# Recognizing a charged surface on an ASCH domain

A protein surface rich in lysine and arginine poses a double problem for an antibody. These side chains end in charges that prefer water, yet their hydrocarbon stems offer surfaces to pack against. The site studied here, on an ASCH domain-containing protein from the Patescibacteria group, mixes such residues with polar and nonpolar neighbours across helices, strands and loops.

The target sequence: MTKTHTVSIREVDRKFFKAIKDGTKITETRAATEKYRAIKEGDILDFVCGKDHVQKKVVGVKLFRTVEEMAGELGIKQIMPFVNSLEEMKQIYYSFPNYKEKIEEFGLVVFELE

The starting antibody Fv: VH: EVKLEESGGGLVQPGGSMKLSCAASGFDTKVMDSDWVRQSPEKGLEWVAEIENPDDDYAIHYAESVKGRFTVSRDDSKSSVYLQMNSLRAEDTGIYYCSGDSYTYWGQGTLVTVSA VL: QVVLTQSPGIMSASPGEKVTITCSASSSIYNIYWFQQKPGTSPKLWIYSTSNLLSGVPARFRGSGSGTSYSLTISRMEAEDAATYYCQQTMSSPYTFGGGTKLEIK

Predicted complex (target, then binder):
């Protein structure tokens, strides 16, 4: 039973959308809210940026409590190929409205993409 | 060419009600977060309310000054977001902007005047 | 809630002059957004996530800062840069704005 889940990407983050599309970004990270915790291996993520779509199959799911734990386990480049430091990564995640609080409450989920 | 257009502003008496609309085009509104921001000479820019997109938990938040009086809603079939304003006060006077995709897109604004 | 205090409230600059506008937060935050607004128009997102210029924003603009202290800098003032600039934090609700800095051309 394969489900497709819509995953929005802001226009200002289009470089990450393009990296997903061309295969250089092989993971996607979200605060592990109820929606994202329900996503399983084998499901499809439909990434949407503006009117543009790209679909990717989930081949792995990992949970972390903090950005620091996630970056230490996976490495910064695997998570964000254009980013060179943990502090820069945190600034990007915390630029989403209310996301620092969401991460503190729910932790993080990482989807590995085919 | 994303476009947001506010409408529904005008003159209203204190205690009255008004509903603002924000029509979106050029974007899949099902995935766009939306915010209402108002502007007055006395207070400058003031965040009023948000409604997050359906894929990010549907959270709705209000500024304390409008909580209980204003209600934000969306109708994705009409590519529209709404702000229902009740129990209006003189301090609610201002230009109301609709903003989307984490403040990337803005409408032209609609003037609300609450005359005391 | 986080209070943002912009400084100066109003300033003038000659063409070619370096301009710095500051935004101070009442408690530590991770990011700031900057908006440009010209009379009779809506605000435009100018800089996001502290230092990233929106597409079409001239390279003479720079954003910087961390913690409680953030700034917008124009390396060489041009007449088209005359506008009001606002900072905003979006880390936690309510998503407060600074009071604005009106930048005028001499």
């Amino acid at each position: 039973m394969t489900k497709t889940h819509t995953v929005s990407i802001r226009e200002v983050d289009r470089k990450f959308f393009k990296a997903i599309k061309d295969g250089t970004k092989i993971t996607e990270t979200r605060a592990a809210t109820e929606k994202y915790r329900a996503i399983k291996e084998g499901d499809i993520l439909d990434f949407v940026c503006g009117k543009d779509h790209v679909q990717k199959k989930v081949v792995g799911v990992k949970l972390f409590r903090t950005v620091e734990e996630m970056a230490g386990e996976l490495g910064i480049k695997q998570i964000m190929p254009f980013v060179n430091s943990l502090e820069e990564m945190k600034q990007i995640y915390y630029s989403f409205p209310n996301y620092k609080e969401k991460i503190e409450e729910f932790g993080l989920v990482v989807f590995e993409l085919e | 060419e994303v476009k947001l257009e506010e409408s529904g502003g005008g003159l209203v008496q204190p205690g009255g009600s008004m509903k603002l609309s924000c029509a979106a085009s050029g974007f899949d509104t099902k995935v766009m977060d939306s915010d209402w921001v108002r502007q007055s000479p006395e207070k400058g820019l003031e965040w009023v309310a948000e409604i997050e997109n359906p894929d990010d938990d549907y959270a709705i938040h209000y500024a304390e000054s409008v909580k209980g009086r204003f209600t934000v809603s969306r109708d994705d079939s009409k590519s529209s977001v709404y702000l229902q304003m009740n129990s209006l006060r003189a301090e609610d006077t201002g230009i109301y902007y609709c903003s989307g995709d984490s403040y990337t897109y803005w409408g032209q604004g609609t003037l609300v005047t609450v005359s005391a | 809630q986080v209070v943002l205090t912009q400084s100066p409230g109003i300033m003038s600059a000659s063409p070619g002059e370096k301009v710095t506008i500051t935004c101070s937060a009442s408690s530590s935050i991770y990011n700031i957004y900057w908006f440009q607004q010209k009379p009779g128009t809506s605000p435009k997102l100018w800089i996001y996530s502290t230092s990233n210029l929106l597409s079409g924003v001239p390279a003479r603009f720079r954003g910087s800062g961390s913690g409680t202290s953030y700034s917008l800098t124009i390396s060489r003032m041009e007449a088209e840069d005359a506008a009001t600039y606002y900072c905003q934090q979006t880390m936690s609700s309510p998503y407060t704005f600074g009071g604005g800095t009106k930048l005028e051309i001499k």

Every structure and effect on binding described here is computed, not measured. HC and LC mark the antibody's heavy and light chains, each numbered sequentially, and residues without a chain label belong to the target. Each mutant is compared with the parent sequence, the best design up to that point.

## Mutant 1

HC aspartate 101 to histidine, HC tyrosine 105 to tryptophan and LC tyrosine 33 to aspartate together give a large predicted loss. In the parent sequence, HC Asp101 lies against Arg10 and hydrogen-bonds to the Glu11 backbone, HC Tyr105 rests on Glu11, and LC Tyr33 hydrogen-bonds to Arg10 and the Ser95 backbone. The mutant cannot be placed reliably on the target, so disruption of this network is only an inference.

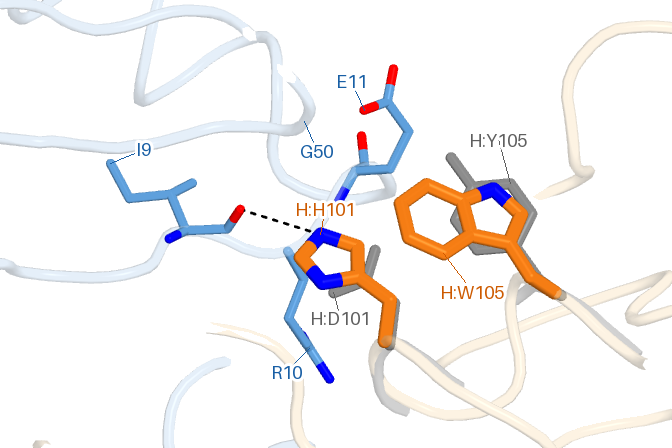
HC aspartate 101 to histidine and HC tyrosine 105 to tryptophan, with old side chains gray, new ones orange, and target residues, including Arg10 and Glu11, blue. Throughout, dashed lines are the polar contacts of just the one model drawn; the description keeps to bonds found in a majority of the models.

## Mutant 2

With HC glycine 26 to asparagine, HC aspartate 101 to glutamate and LC tyrosine 95 to aspartate, computed binding goes down sharply. HC Gly26 originally grazes Lys51, and LC Tyr95 grazes Pro97 and Asn98. Glutamate keeps the charge of HC Asp101 on a longer arm, but no dependable complex emerges to show which swap does the damage.

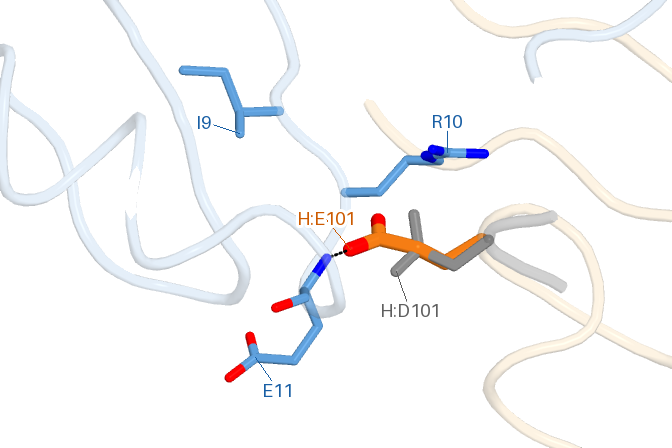
HC aspartate 101 to glutamate beside target Ile9, Arg10 and Glu11.

## Mutant 3

HC valine 31 to leucine and HC tyrosine 58 to phenylalanine leave computed binding essentially unchanged. HC Leu31 keeps valine's contact with Val48 and trades Ser8 for Thr6, apparently an even exchange. Neither ring at HC 58 steadily engages the target. The parent sequence stays.

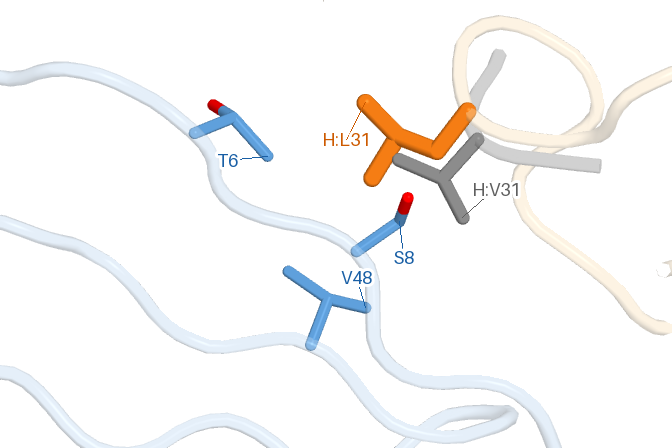
HC valine 31 to leucine near target Thr6, Ser8 and Val48.

## Mutant 4

HC serine 102 to threonine and LC methionine 91 to leucine bring a predicted gain. HC Thr102, with its extra methyl group, keeps the Arg10 contact and also reaches Pro97. LC Leu91 lies against Lys100 as methionine does, and neighbouring LC Thr90 now meets Pro97 too. Better coverage of the nonpolar proline ring is a plausible cause, though neither swap is tested alone. Both enter the parent sequence.

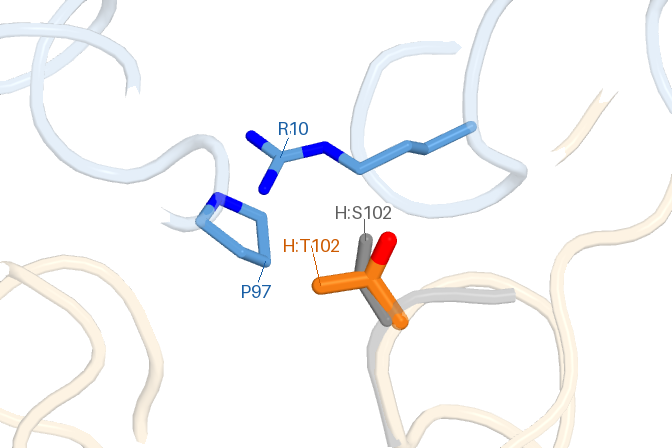
HC serine 102 to threonine with target Arg10 and Pro97.

## Mutant 5

After HC phenylalanine 27 to histidine and LC tyrosine 30 to arginine, the modelled interaction gets much weaker. HC His27 preserves the contact with Gly50. LC Arg30 forms a salt bridge with Glu101, but abandons Tyr94 and brings its positive charge close to Lys100. Elsewhere, HC Glu52 loses its salt bridge with Lys102, and HC Thr102 leaves Arg10 and Pro97. The new ion pair seems poor compensation.

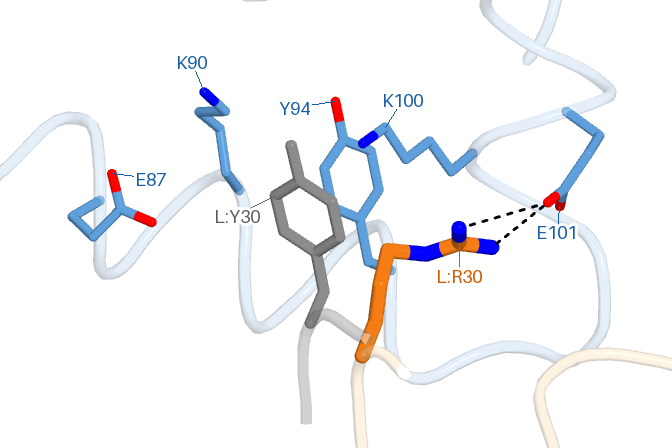
LC tyrosine 30 to arginine among target Tyr94, Lys100 and Glu101.

## Mutant 6

This mutant combines HC asparagine 53 to serine, HC proline 54 to leucine and HC aspartate 55 to asparagine, and computed binding goes up. HC Ser53 gives up a hydrogen bond to Ser8. HC Asn55 forfeits aspartate's salt bridges with Arg30 and Lys35 but retains hydrogen bonds to Ser8 and Tyr36.

In return, HC Leu54 settles against Thr6 and hydrogen-bonds through its backbone to Lys35, which proline only brushes. The HC Val31 backbone also gains a hydrogen bond to Ser8. Removing proline's constraint may let the loop fit well enough to outweigh the lost ion pairs. All three swaps are carried forward.

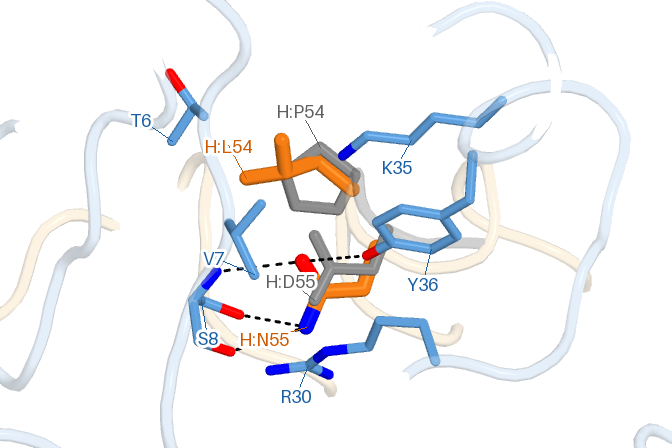
HC proline 54 to leucine and HC aspartate 55 to asparagine with target Thr6, Ser8, Arg30, Lys35 and Tyr36.

## Mutant 7

LC tyrosine 30 to aspartate and LC serine 49 to glutamate produce a predicted loss. LC Asp30 still touches Tyr94 and now forms a salt bridge with Lys100. LC Glu49, replacing a marginal contact, pairs with Arg10 and hydrogen-bonds to Ser95, but sits near Asp13. That repulsion, the missing ring and the cost of stripping water from carboxylates may outweigh the new bridges.

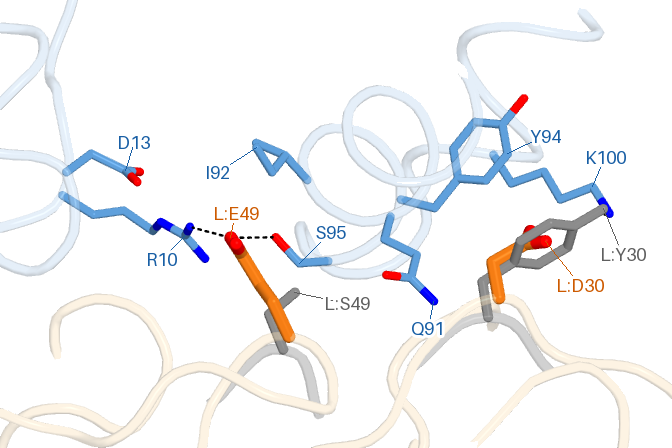
LC tyrosine 30 to aspartate and LC serine 49 to glutamate with target Arg10, Asp13, Tyr94, Ser95 and Lys100.

## Mutant 8

HC phenylalanine 27 to proline and HC leucine 54 to phenylalanine make the modelled interaction far weaker. HC Pro27 touches Lys51 as well as Gly50, while HC Phe54 keeps Thr6 but loses the backbone hydrogen bond to Lys35. The backbone-mediated bonds linking HC Val31 and HC Asn55 to Ser8 also disappear. New contacts, including HC Asp28 with Val48 and His53, apparently cannot replace them.

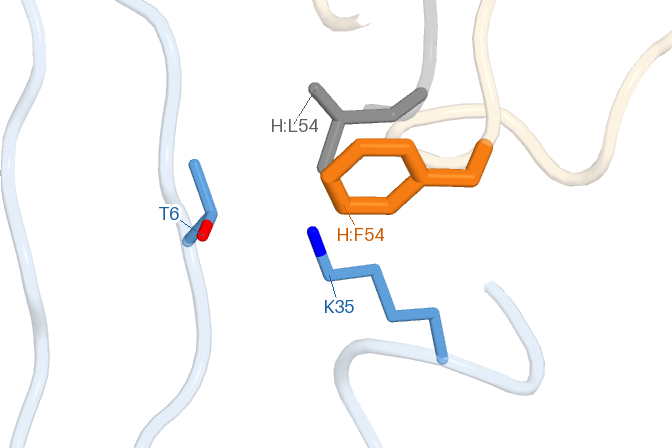
HC leucine 54 to phenylalanine beside target Thr6 and Lys35.

## Mutant 9

With HC valine 31 to leucine and LC threonine 90 to isoleucine, the modelled interaction gets stronger. Both positions keep their partners: HC Leu31 meets Ser8 and Val48, while LC Ile90 covers Pro97 and shares a backbone hydrogen bond with Asn98. HC Phe27 loosens from Gly50 and HC Asn55 loses a hydrogen bond to Ser8, so the contacts alone do not explain the gain.

Isoleucine may suit the proline ring better than polar threonine does. The neutral result with HC Leu31 in mutant 3 fits this reading, although the background differs. Both swaps join the parent sequence.

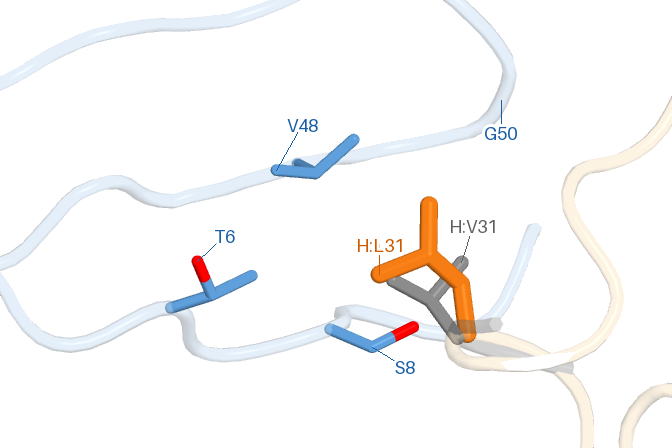
HC valine 31 to leucine with target Thr6, Ser8, Val48 and Gly50.

## Mutant 10

HC aspartate 101 to glutamate and LC asparagine 31 to arginine cause a large predicted loss. In the parent sequence, compact LC Asn31 hydrogen-bonds to the Gln91 backbone and rests on Ser95. Both swaps lengthen a residue that binds target backbone, so crowding is conceivable, but the mutant's placement is too uncertain to tell.

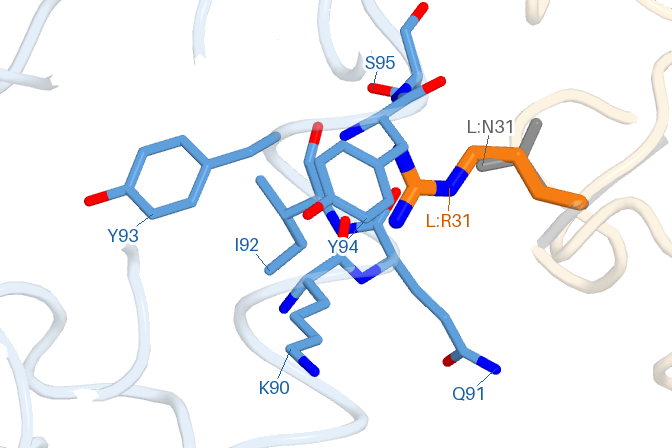
LC asparagine 31 to arginine, overlaid on the parent's pose, near target Gln91, Tyr94 and Ser95.

## Mutant 11

LC asparagine 31 to alanine and LC leucine 91 to glutamine make no appreciable difference to computed binding. LC Ala31 keeps Ser95 but loses the Gln91 hydrogen bond, and LC Gln91 keeps Lys100 but leaves Tyr94. New contacts of LC Ile90 with Ser95 and the LC Ser93 backbone with Asn98 may balance these losses. Neither swap is retained.

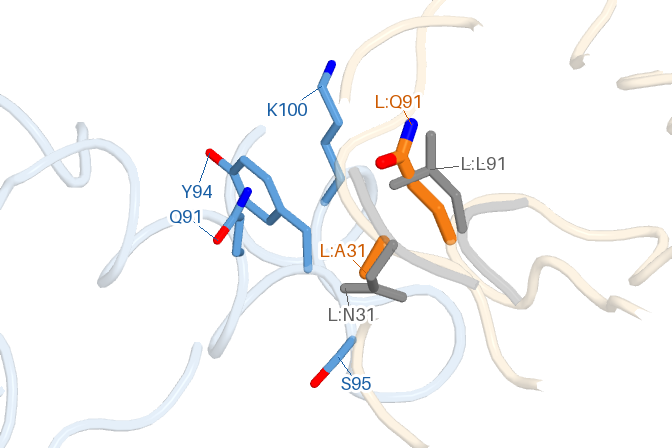
LC asparagine 31 to alanine and LC leucine 91 to glutamine with target Gln91, Tyr94, Ser95 and Lys100.

## Mutant 12

HC threonine 104 to serine, LC tyrosine 30 to asparagine and LC asparagine 31 to arginine send computed binding steeply down. HC 104 is peripheral either way. LC Asn30 retains Tyr94 and gains a backbone hydrogen bond to Gln91, but lacks the ring's contacts with Lys90 and Lys100. LC Arg31 merely leans on Gln91, losing asparagine's hydrogen bond and Ser95 contact. Since mutant 11 tolerates losing that bond, the missing ring or arginine's bulk seems the likelier cause.

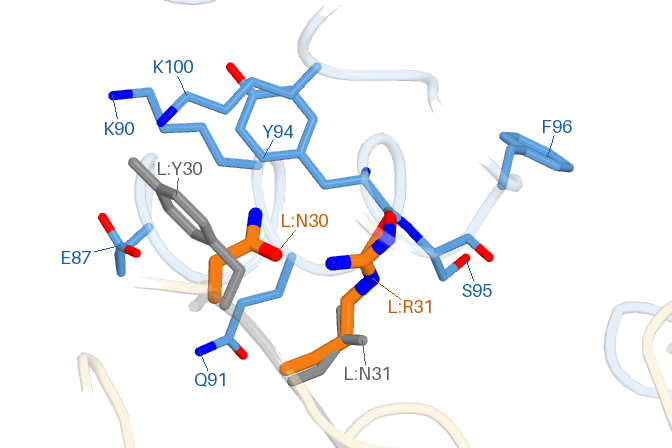
LC tyrosine 30 to asparagine and LC asparagine 31 to arginine with target Lys90, Gln91, Tyr94, Ser95 and Lys100.

## Mutant 13

Swapping LC isoleucine 90 to asparagine and LC serine 92 to leucine greatly weakens the modelled interaction. LC Asn90 only skims Pro97 and drops the backbone bond to Asn98, while LC Leu92 remains marginal. HC Thr102 also leaves Pro97. Although LC Leu91 and LC Tyr95 gain hydrogen bonds to Asn98, these seem unable to make up for uncovering the proline.

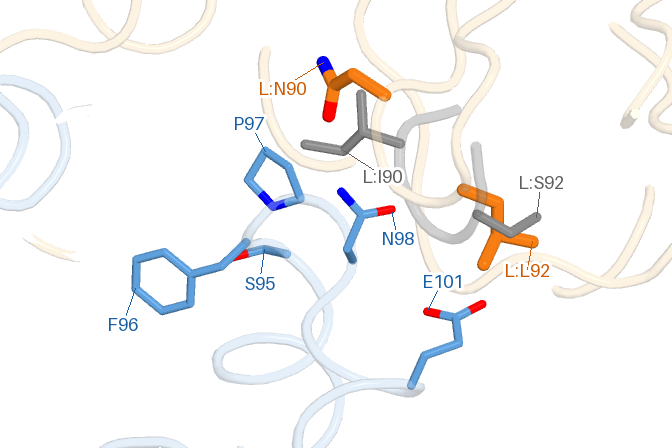
LC isoleucine 90 to asparagine and LC serine 92 to leucine near target Pro97, Asn98 and Glu101.

## Mutant 14

For HC aspartate 101 to tyrosine with LC serine 92 to leucine, the predicted loss is large. HC Tyr101 loses both Arg10 and the Glu11 backbone, making only glancing contact with Ser8. LC 92 scarcely reaches Asn98 before or after. The contacts thus point toward the exchange of a small acid for a bulky ring, though LC Leu92 appears in mutant 13 too and cannot be cleared.

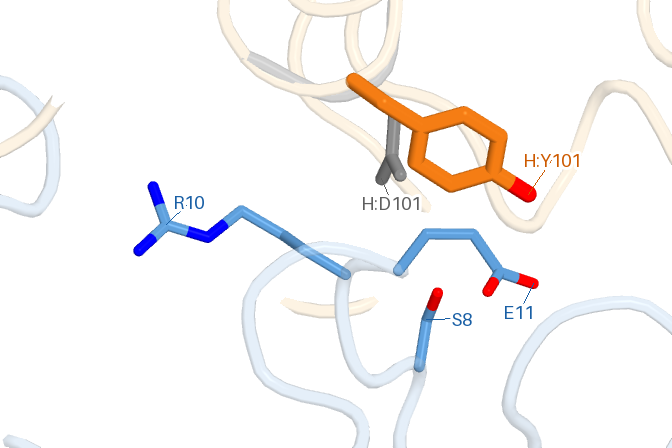
HC aspartate 101 to tyrosine with target Ser8, Arg10 and Glu11.

## Mutant 15

With HC glutamate 50 to aspartate and LC tyrosine 30 to arginine, computed binding goes down. The shorter HC Asp50 loses a faint contact with Pro97. LC Arg30 keeps Tyr94 and finds a salt bridge with Glu87, but gives up tyrosine's packing against the lysines and approaches the charge of Lys90. As in mutant 5, reaching an acid appears to bring repulsion with it.

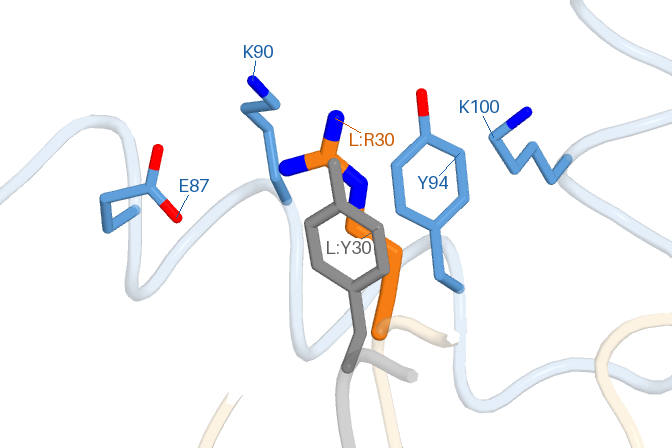
LC tyrosine 30 to arginine among target Glu87, Lys90, Tyr94 and Lys100.

## Mutant 16

LC tyrosine 48 to arginine and LC isoleucine 90 to methionine yield a large predicted loss. LC Tyr48, a framework residue, normally covers Val12 and hydrogen-bonds to its backbone. Arginine may suit that nonpolar side chain poorly, and flexible methionine may cover Pro97 less snugly. Without a trustworthy structure for the mutant, both ideas remain conjecture.

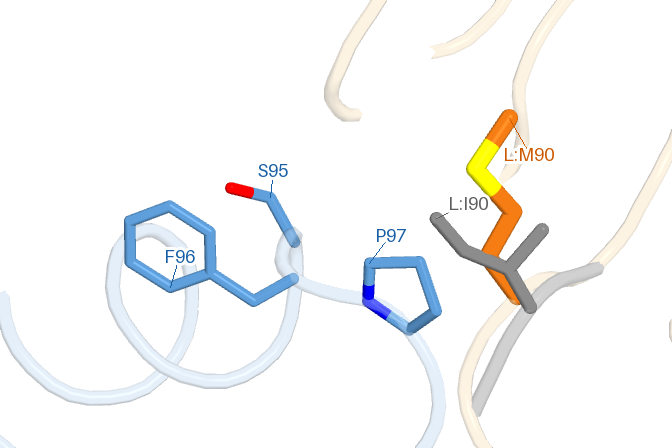
LC isoleucine 90 to methionine, overlaid on the parent's pose, near target Ser95, Phe96 and Pro97.

## Mutant 17

HC aspartate 56 to serine, LC isoleucine 90 to glutamate and LC leucine 91 to isoleucine weaken the modelled interaction. At HC 56, a salt bridge with Lys102 becomes a hydrogen bond. LC Glu90 loses Pro97 and Asn98, and LC Ile91 keeps Lys100 but not Tyr94. HC Thr102 and LC Tyr95 also withdraw from Pro97. New HC hydrogen bonds to Asn98 appear, as polar contacts did in mutant 13, a poor substitute for enclosing the proline.

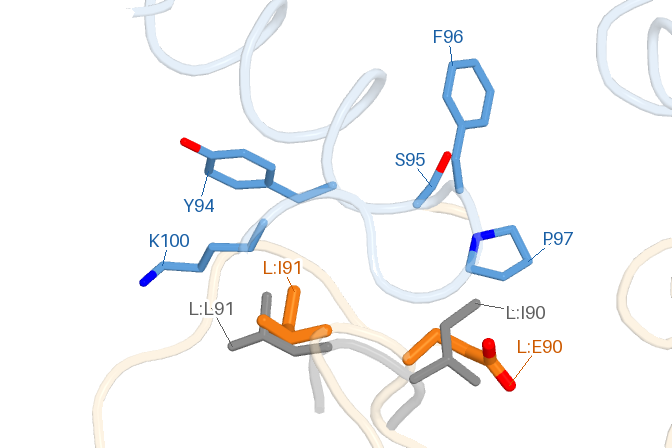
LC isoleucine 90 to glutamate and LC leucine 91 to isoleucine with target Tyr94, Phe96, Pro97 and Lys100.

## Mutant 18

After HC phenylalanine 27 to leucine, HC aspartate 101 to glutamate and LC tyrosine 48 to asparagine, computed binding falls a long way. HC Leu27 loses only a faint contact with Gly50, and HC Glu101 preserves aspartate's contacts with Arg10 and Glu11. LC Asn48, however, hardly reaches Val12, losing both packing and the hydrogen bond, and LC Asn31 slips off Ser95. The missing tyrosine is the most visible explanation, though it is not isolated.

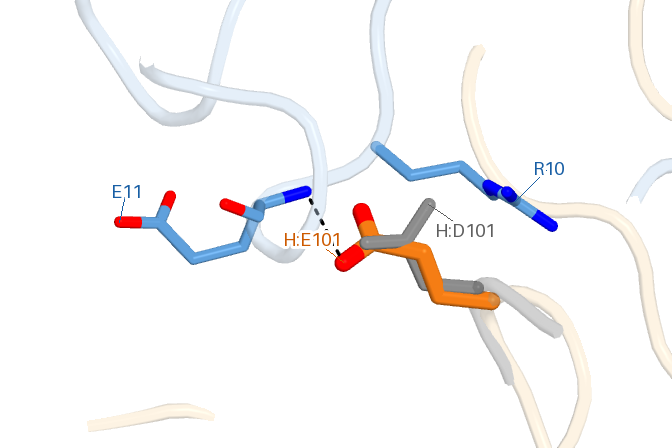
HC aspartate 101 to glutamate beside target Arg10 and Glu11.

## What the target asks of a binder

Mutant 9 is the best design overall, with a confidently modelled interface and a large predicted gain over the start. It carries HC Leu31, HC Ser53, HC Leu54, HC Asn55, HC Thr102, LC Ile90 and LC Leu91.

Its sequence: VH: EVKLEESGGGLVQPGGSMKLSCAASGFDTKLMDSDWVRQSPEKGLEWVAEIESLNDDYAIHYAESVKGRFTVSRDDSKSSVYLQMNSLRAEDTGIYYCSGDTYTYWGQGTLVTVSA VL: QVVLTQSPGIMSASPGEKVTITCSASSSIYNIYWFQQKPGTSPKLWIYSTSNLLSGVPARFRGSGSGTSYSLTISRMEAEDAATYYCQQILSSPYTFGGGTKLEIK

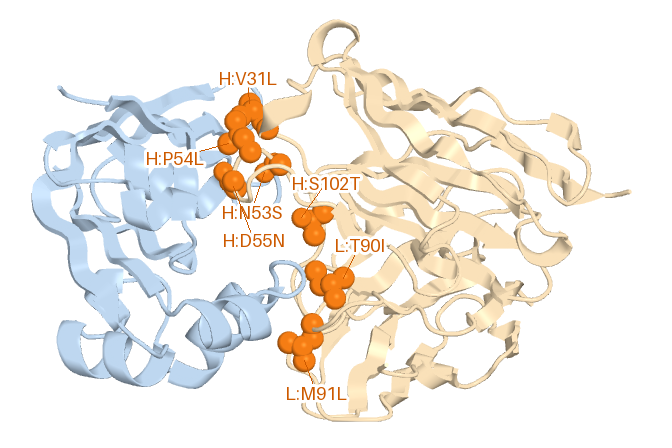
The whole final complex, with the target pale blue, the antibody pale orange and side chains that differ from the start as orange spheres.

The predictions favor close nonpolar packing supported by backbone hydrogen bonds, although the grouped swaps make each positional preference an inference. Pro97 is best enclosed by LC Ile90, HC Thr102 and LC Tyr95. Near Thr6, Ser8 and Val48, the favored arrangement has leucines at HC 31 and HC 54 and a neutral amide at HC 55.

Tyrosines are preferred at LC 33, beside Arg10 and Ser95, at LC 48, over Val12, and at LC 30, which shares Tyr94 and Lys100 with LC Leu91. A small side chain suits LC 31. Acids have particular places: HC Asp101 at Arg10 and the Glu11 backbone, and HC Glu52 and HC Asp56 at Lys102.

The predictions disfavor replacing those tyrosines with charged or small polar residues, putting asparagine or glutamate at LC 90, placing arginine at LC 31, and enlarging HC 101. Despite the many charges on this surface, they give no support to adding a salt bridge at the expense of aromatic packing or beside a like charge.